Our starting design was a nanobody directed at an ATP-dependent RNA helicase from Thiocapsa, or possibly one domain of it.

Target sequence: MPMTTDISSPEHETLQRLRPEDLEHHVGQLIRRYVTHRSTELAERVVLSIEALYQHPELAPDAERFCAYRRLARHWRWLAHRARNAPVMQS

Starting nanobody: QVQLQESGGGLVQPGGSLRLSCAASGFIFFLAEMSWVRQAPGEGREWVSAIDFDGEPLYYADSVKGRFTIARDNVKNTLYLLMDSLKSDDTAVYYCARKDLAFPDEPTPIIWGQGTQVTVSS

Computed backbone of the complex, before any changes:
Amino acid sequence: MPMTTDISSPEHETLQRLRPEDLEHHVGQLIRRYVTHRSTELAERVVLSIEALYQHPELAPDAERFCAYRRLARHWRWLAHRARNAPVMQS
Amino acid sequence: QVQLQESGGGLVQPGGSLRLSCAASGFIFFLAEMSWVRQAPGEGREWVSAIDFDGEPLYYADSVKGRFTIARDNVKNTLYLLMDSLKSDDTAVYYCARKDLAFPDEPTPIIWGQGTQVTVSS
């Protein structure tokens, strides 16, 4: 299933200027922050970072890795969508 | 399919050194927290060391601190345990273990390798 995120956005291009190793580290840090502080914003940042990573021009072609990253991005997009669509309840 | 395969164990004299390796496949290695766990005969499992996805050691058990070094190679998808100054108390089966960080809202079972035997005796 293709990604629906705008891959030419300024945020995407900024992330792709990072070396692949630095972007991998960034993805990991965002995921750890999400585990400790669940938010829609963090989930959306994880999506953007994973999408920038699997489309990174410096990564060698690897169909298995590319498919794994796309599945991961789909999962995190689902997490972000779920949080936005949660019923509004009194706090 | 997730696979973890340990190697590098063997028989060694006290004071000797070994390097254990754990080859990983079937998951995104750089999003996994990796650990070494050992089990001596008739004893429970002891968590020896863990390493963050970017290569930062998270902890060492007091019994091995200063003697063992955990490391990872994210290009080769391999976890290492460098063991120096080995003692008879280090005799155990050593397992690598993976905790996947990629799917935080699901209970993620820890996946274990088959283990490699380390025997320290004179």

None of these binders was made or tested, so every structure and outcome is a prediction. Residues are numbered sequentially along each chain, without an antibody numbering scheme.

The nanobody laid all three CDR loops against a mostly helical surface. In CDR1, Ile28, Phe30 and Leu31 covered a patch that included target Ile31 and Tyr69. In CDR2, Asp52 formed a salt bridge with target Arg32, with Phe53 and Asp54 packed nearby. CDR3 set residues 102 to 105 around target His75 and Trp76. Each variant was built from the best design so far, which I'll call the template.

## Serine at 103

We begin with Phe103Ser, which replaced a CDR3 ring lying against target Leu72 and His75. The variant was predicted to be a worse binder than the template. It could not be placed reliably, but a small, polar serine presumably left uncovered the surface that the ring had buried.

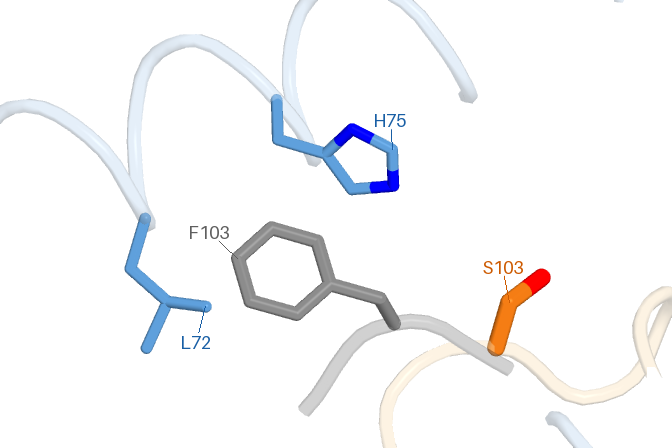
Phe103Ser laid onto the template's pose, with the old side chain gray, the new one orange, and target Leu72 and His75 blue. The close-ups each come from a single predicted structure, whose polar contacts are dashed; some don't hold up in repeat predictions, and the text doesn't count them.

## Tyrosine at 30

Phe30Tyr added a hydroxyl to the CDR1 ring that touched target Glu24, Leu53 and Tyr69. The computed effect on binding was a reduction. No dependable pose emerged, though the site may lack room or a hydrogen-bond partner for the hydroxyl.

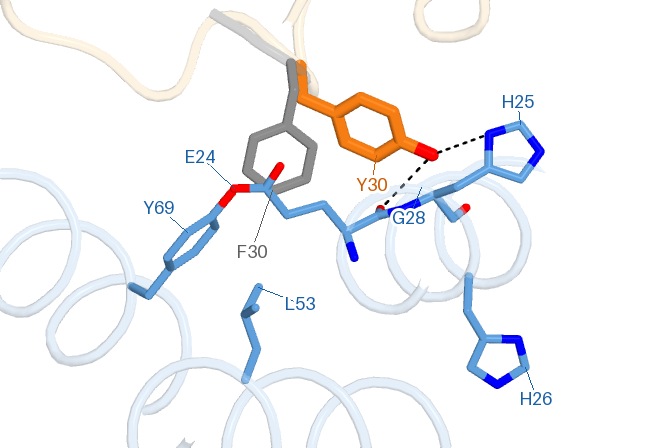
Phe30Tyr, with target residues including Glu24, Leu53 and Tyr69.

## Leucine at 53

In CDR2, Phe53Leu replaced a ring resting on target Gly28, Gln29 and Arg32. Given this replacement, the nanobody was expected to bind about as well as before, and the template stayed. Leucine kept only the Gly28 contact, suggesting that the ring's other contacts added little here.

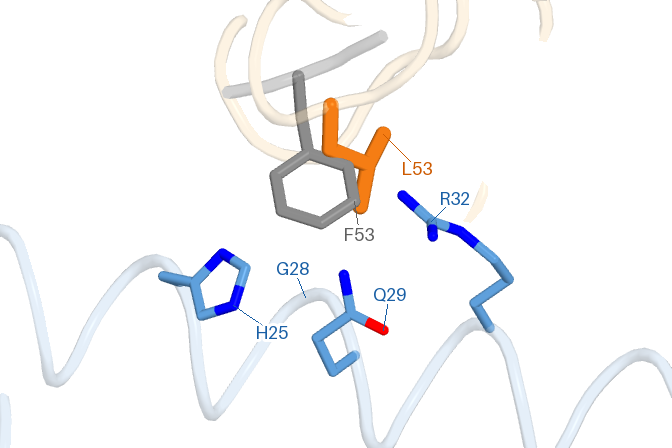
Phe53Leu beside target His25, Gly28, Gln29 and Arg32.

## Phenylalanine at 101, glutamate at 103

Leu101Phe + Phe103Glu changed a leucine that grazed target Ile31 and Arg32, along with the ring on target Leu72 and His75. The variant was predicted to bind less strongly than the template. Its placement was uncertain. A charge beside Leu72 could be costly, but either replacement might have been responsible.

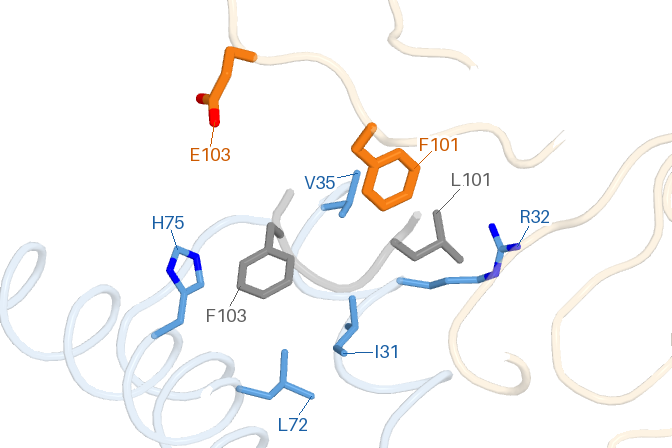
Leu101Phe + Phe103Glu laid onto the template's pose, with target Ile31, Arg32, Val35, Leu72 and His75.

## Tryptophan at 30

Phe30Trp enlarged the ring that sat among target Glu24, Leu53 and Tyr69. As modelled, this was a poorer binder than the template, with no trustworthy pose. Since tyrosine had also lost ground, I would infer a site that fits phenylalanine with little room to spare.

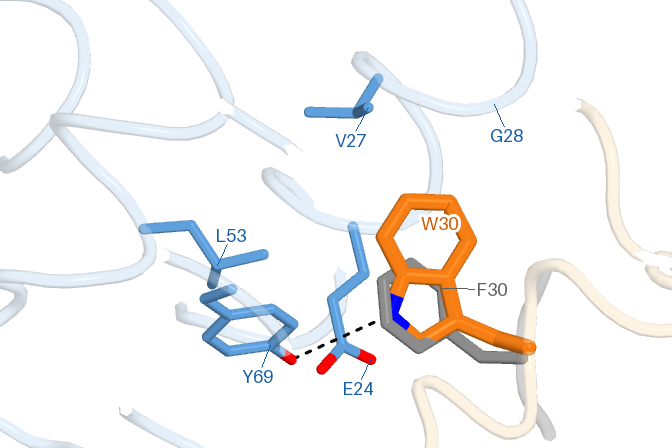
Phe30Trp among target Glu24, Val27, Gly28, Leu53 and Tyr69.

## Asparagine at 103

Phe103Asn put an amide in place of the ring covering target Leu72 and His75. The predicted effect was a drop in binding. The new contacts could not be established, but as with serine, a smaller polar group probably could not replace the ring's hydrophobic packing.

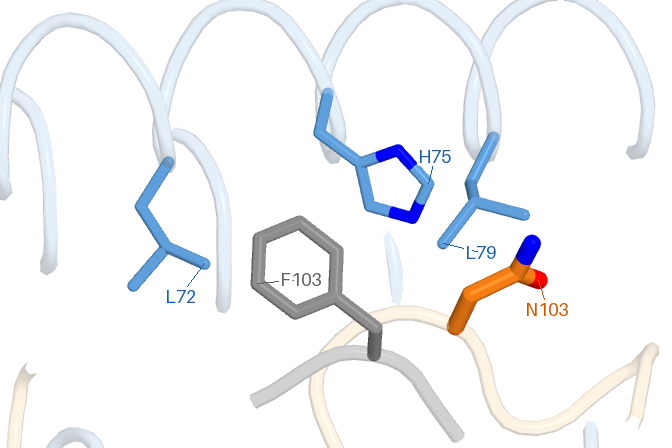
Phe103Asn with target Leu72, His75 and Leu79.

## Glycine at 103, valine at 104

Phe103Gly + Pro104Val removed that same ring and replaced the proline lying against target Tyr34, Val35 and Trp76. With both, the nanobody was expected to bind worse, and its position was unresolved. Losing the ring could have been enough, so this told us little about valine itself.

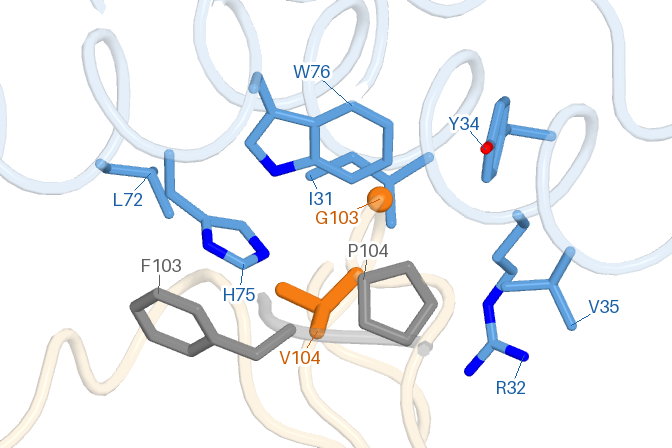
Phe103Gly + Pro104Val laid onto the template's pose, with target residues including Tyr34, Val35, Leu72, His75 and Trp76.

## Glutamine at 31, glutamate at 105

Next came Leu31Gln + Asp105Glu. The leucine had touched target Ile31, while the aspartate had formed salt bridges with target Arg38 and Arg82 and leaned on Leu79. The variant's computed binding was weaker than the template's, and no reliable pose was found. Making a hydrophobic contact polar may have hurt, as may pushing the carboxylate farther out.

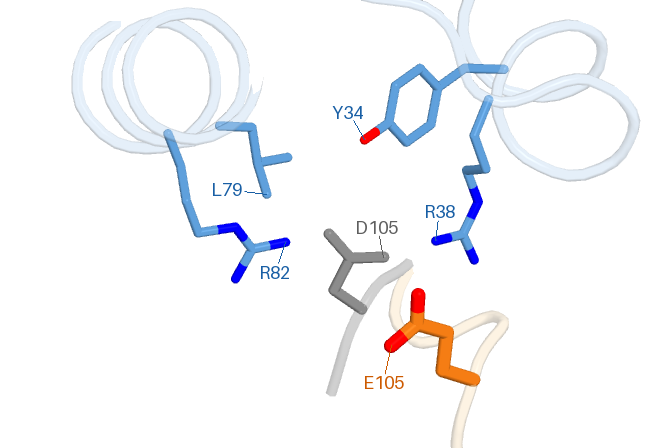
Asp105Glu laid onto the template's pose, with target Tyr34, Arg38, Leu79 and Arg82.

## Asparagine at 54, isoleucine at 101

Asp54Asn + Leu101Ile neutralized an aspartate on target His25 and reshaped the leucine brushing target Ile31 and Arg32. The variant was predicted to be about as good a binder as the template, and was not carried forward. Asn54 touched both His25 and Gln29, while Ile101 only skimmed Ile31. The charge at 54 seemed dispensable, unless the two effects cancelled.

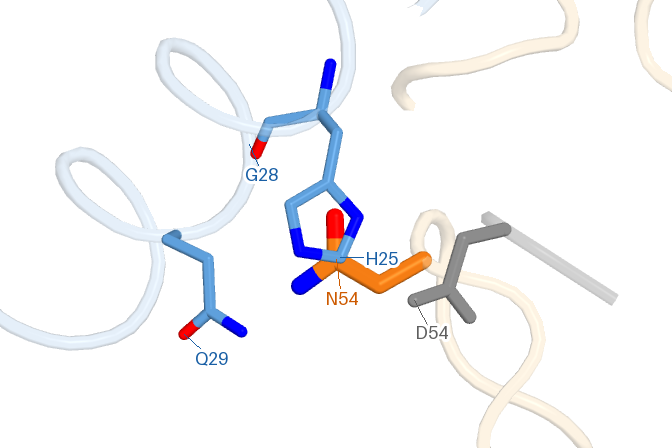
Asp54Asn beside target His25, Gly28 and Gln29.

## Leucine at 102

Ala102Leu enlarged a residue whose backbone hydrogen-bonded to target Trp76. The modelled effect on binding was a reduction. Without a credible pose, I can only suggest that the added bulk kept the backbone from approaching the target.

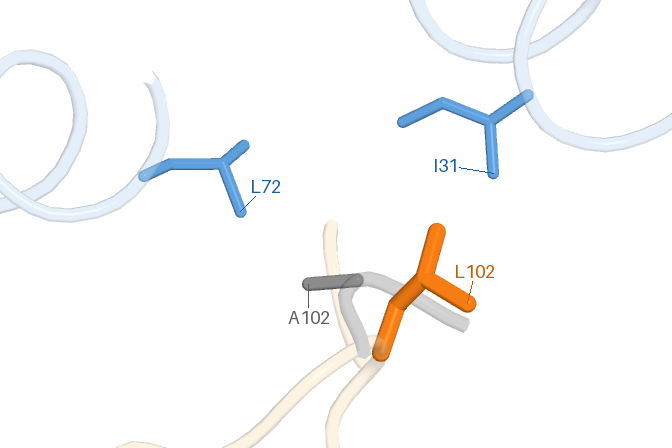
Ala102Leu with target Ile31 and Leu72.

## Isoleucine at 31 and 103

Leu31Ile + Phe103Ile altered the leucine on target Ile31 and the ring on target Leu72 and His75. Given this pair, the nanobody was expected to bind worse. Its contacts remained uncertain. Both positions were still hydrophobic, so shape probably mattered for at least one.

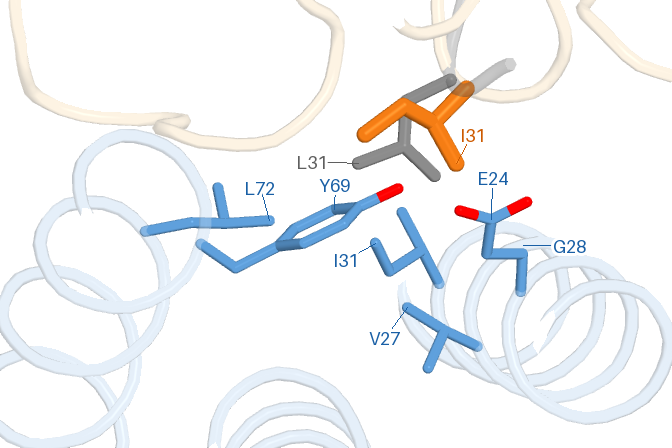
Binder Leu31Ile, with target residues including Val27, Ile31 and Leu72.

## Asparagine at 31

Leu31Asn changed only the leucine that met target Ile31. This variant was predicted to bind less strongly than the template. It had no well-defined pose, but the result fit the earlier pairs: this nonpolar patch appeared to suit leucine's shape and hydrophobicity.

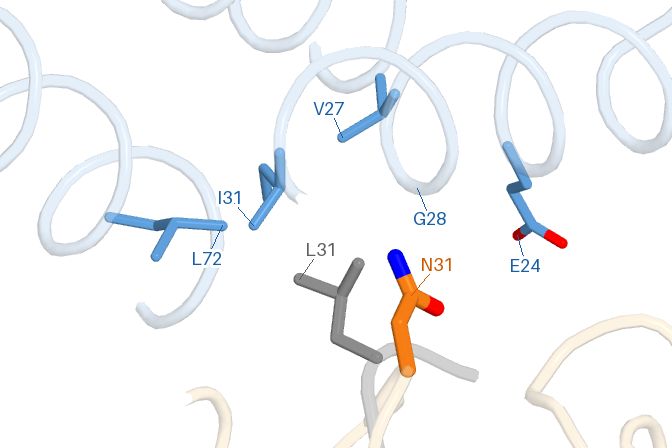
Leu31Asn laid onto the template's pose, with target residues including Val27, Ile31 and Leu72.

## Glycine at 102

Ala102Gly removed the methyl group from the residue hydrogen-bonded to target Trp76. The variant was a better predicted binder and became the template. Glycine kept the same backbone bond, so the contacts did not explain the gain. Considering the leucine result, a tight space or a need for backbone flexibility seems plausible.

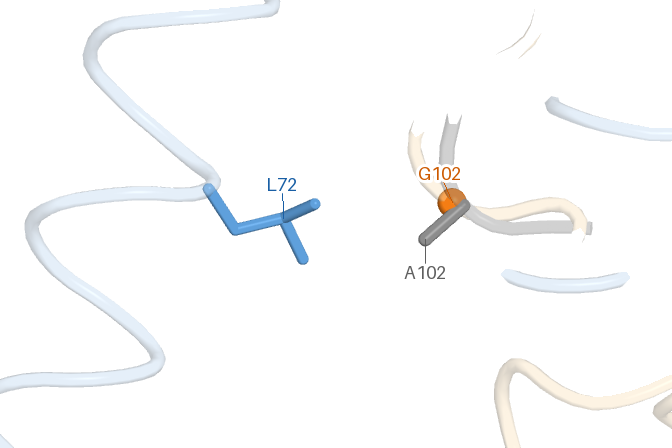
Ala102Gly beside target Leu72.

## Leucine at 28, tryptophan at 53

Ile28Leu + Phe53Trp changed an isoleucine on target Ala68 and Tyr69, and a ring that in this template lay only on target Gly28. The computed effect on binding was an improvement, and both were carried forward.

Leu28 kept the old contacts and also reached target Leu72, while Trp53 spread over His25, Gly28, Gln29 and Arg32. Elsewhere, binder Pro104 gained target Val35 and lost Leu79. Broader packing probably helped, though neither replacement can be credited alone.

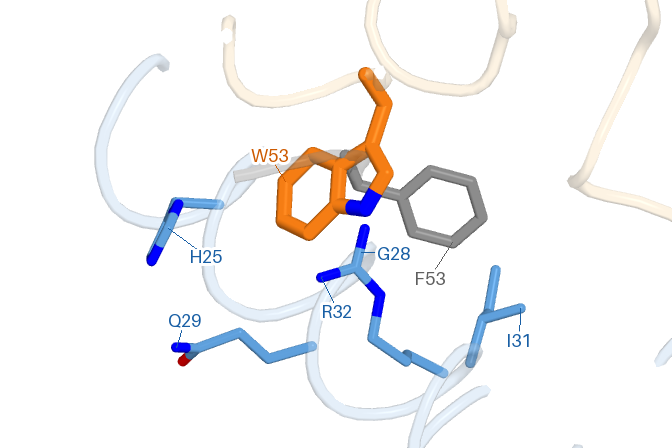
Phe53Trp with target His25, Gly28, Gln29, Ile31 and Arg32.

## Histidine at 53

Trp53His put a smaller, more polar ring where tryptophan had covered target His25, Gly28, Gln29 and Arg32. With it, the nanobody was expected to bind worse, so tryptophan stayed. Histidine touched only Arg32. Binder Asp54 gained a hydrogen bond to target His25, but binder Asp52 lost its salt bridge to Arg32. Those losses apparently outweighed the new bond.

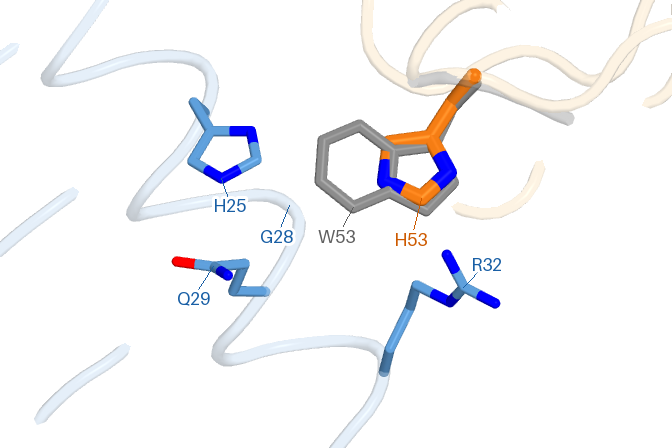
Trp53His with target His25, Gly28, Gln29 and Arg32.

## Valine at 104

Pro104Val, this time alone, replaced the proline against target Tyr34, Val35 and Trp76. The variant was predicted to bind more strongly and became the template. Valine kept those contacts and added a backbone hydrogen bond to target His75, although binder Trp53 lost touch with target Gln29.

Unlike proline, valine has a backbone NH and no ring restraining the chain, and either difference could have allowed that bond. In hindsight, the earlier pair with Phe103Gly probably suffered from losing phenylalanine, although its template was also different.

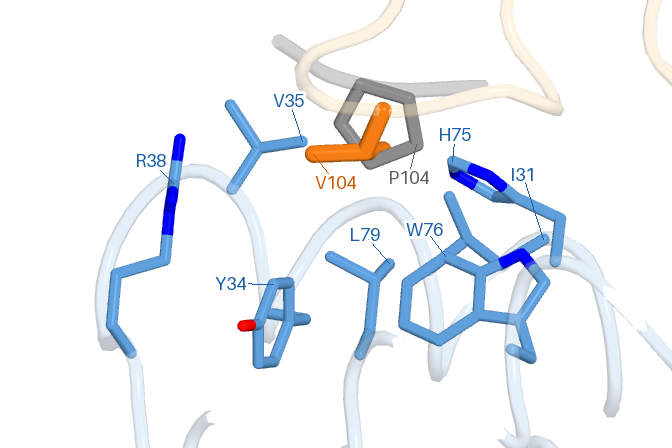
Pro104Val, with target residues including Tyr34, Val35, His75 and Trp76.

## Phenylalanine at 53, isoleucine at 101

Trp53Phe + Leu101Ile changed a tryptophan now resting on target Gly28, Ile31 and Arg32, and a leucine just grazing Ile31. As modelled, this was a better binder, and it became the template.

Phe53 lay on target Gly28 and Gln29, and Ile101 packed against Arg32. Binder Glu33 gained a salt bridge to that arginine, and binder Leu31 reached target Val27. Perhaps the smaller ring let its neighbours settle around Arg32. The credit belongs to the pair, as Leu101Ile had earlier been part of a neutral variant.

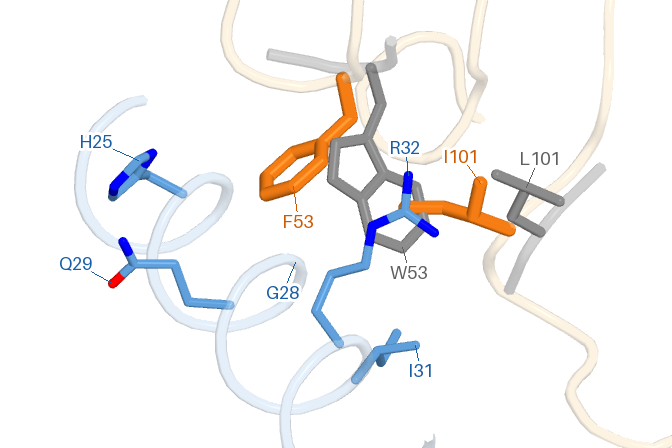
Trp53Phe + Leu101Ile with target His25, Gly28, Gln29, Ile31 and Arg32.

## Tryptophan at 104

Val104Trp replaced the valine that touched target Tyr34, Val35 and Trp76 and hydrogen-bonded to His75. The predicted effect on binding was a large reduction, and valine stayed. The variant could not be positioned with confidence. Most likely the indole was too big for a space that accepted proline and valine.

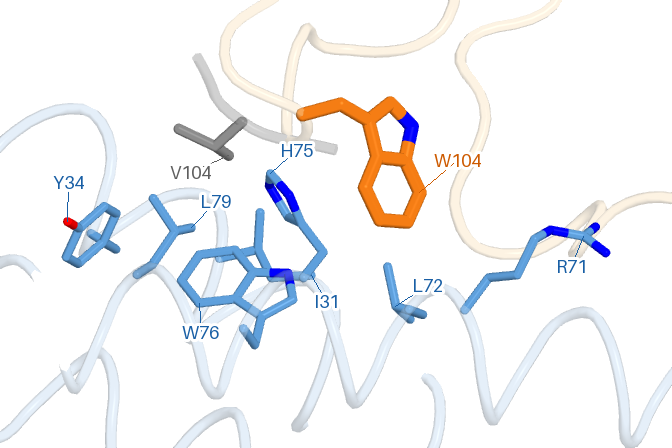
Val104Trp laid onto the template's pose, with target residues including Tyr34, His75 and Trp76.

## What this target wants

The best design carried Ile28Leu + Leu101Ile + Ala102Gly + Pro104Val, with position 53 back at phenylalanine. It was predicted to bind far better than the start, through a confidently modelled interface.

Final nanobody: QVQLQESGGGLVQPGGSLRLSCAASGFLFFLAEMSWVRQAPGEGREWVSAIDFDGEPLYYADSVKGRFTIARDNVKNTLYLLMDSLKSDDTAVYYCARKDIGFVDEPTPIIWGQGTQVTVSS

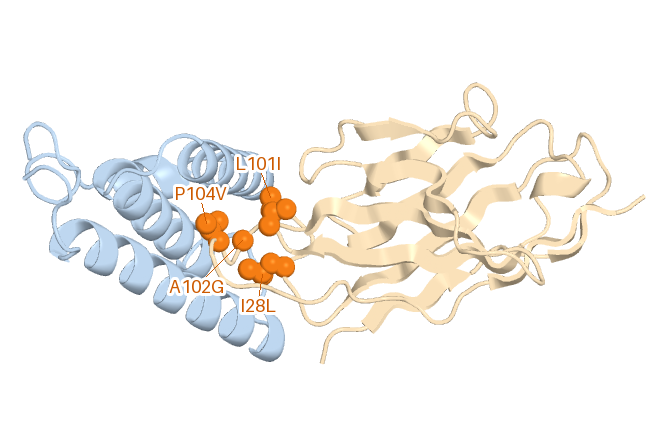
The whole final complex, with the target pale blue, the binder pale orange, and side chains that differ from the start as orange spheres.

So what should you take away? In CDR3, the predictions favor an aromatic ring between compact neighbours. Phe103 covered target Arg71, Leu72 and His75, while Gly102 and Val104 made backbone hydrogen bonds to target Trp76 and His75, respectively. In CDR1, they favor closely fitted hydrophobic side chains, with Leu28, Phe30 and Leu31 covering the patch around target Val27, Ile31, Tyr69 and Leu72.

The favored design also met the target's arginines with acids: Glu33 and Asp52 paired with Arg32, and Asp105 with Arg38 and Arg82, although none of these acids was varied alone. Binder position 53 was more forgiving among hydrophobic residues, and did best as phenylalanine alongside Ile101.

The predictions argue against giving up the ring at binder position 103, enlarging the one at 30, or putting polar residues at 31 or histidine at 53. They also disfavor bulk at 102 and, above all, at 104.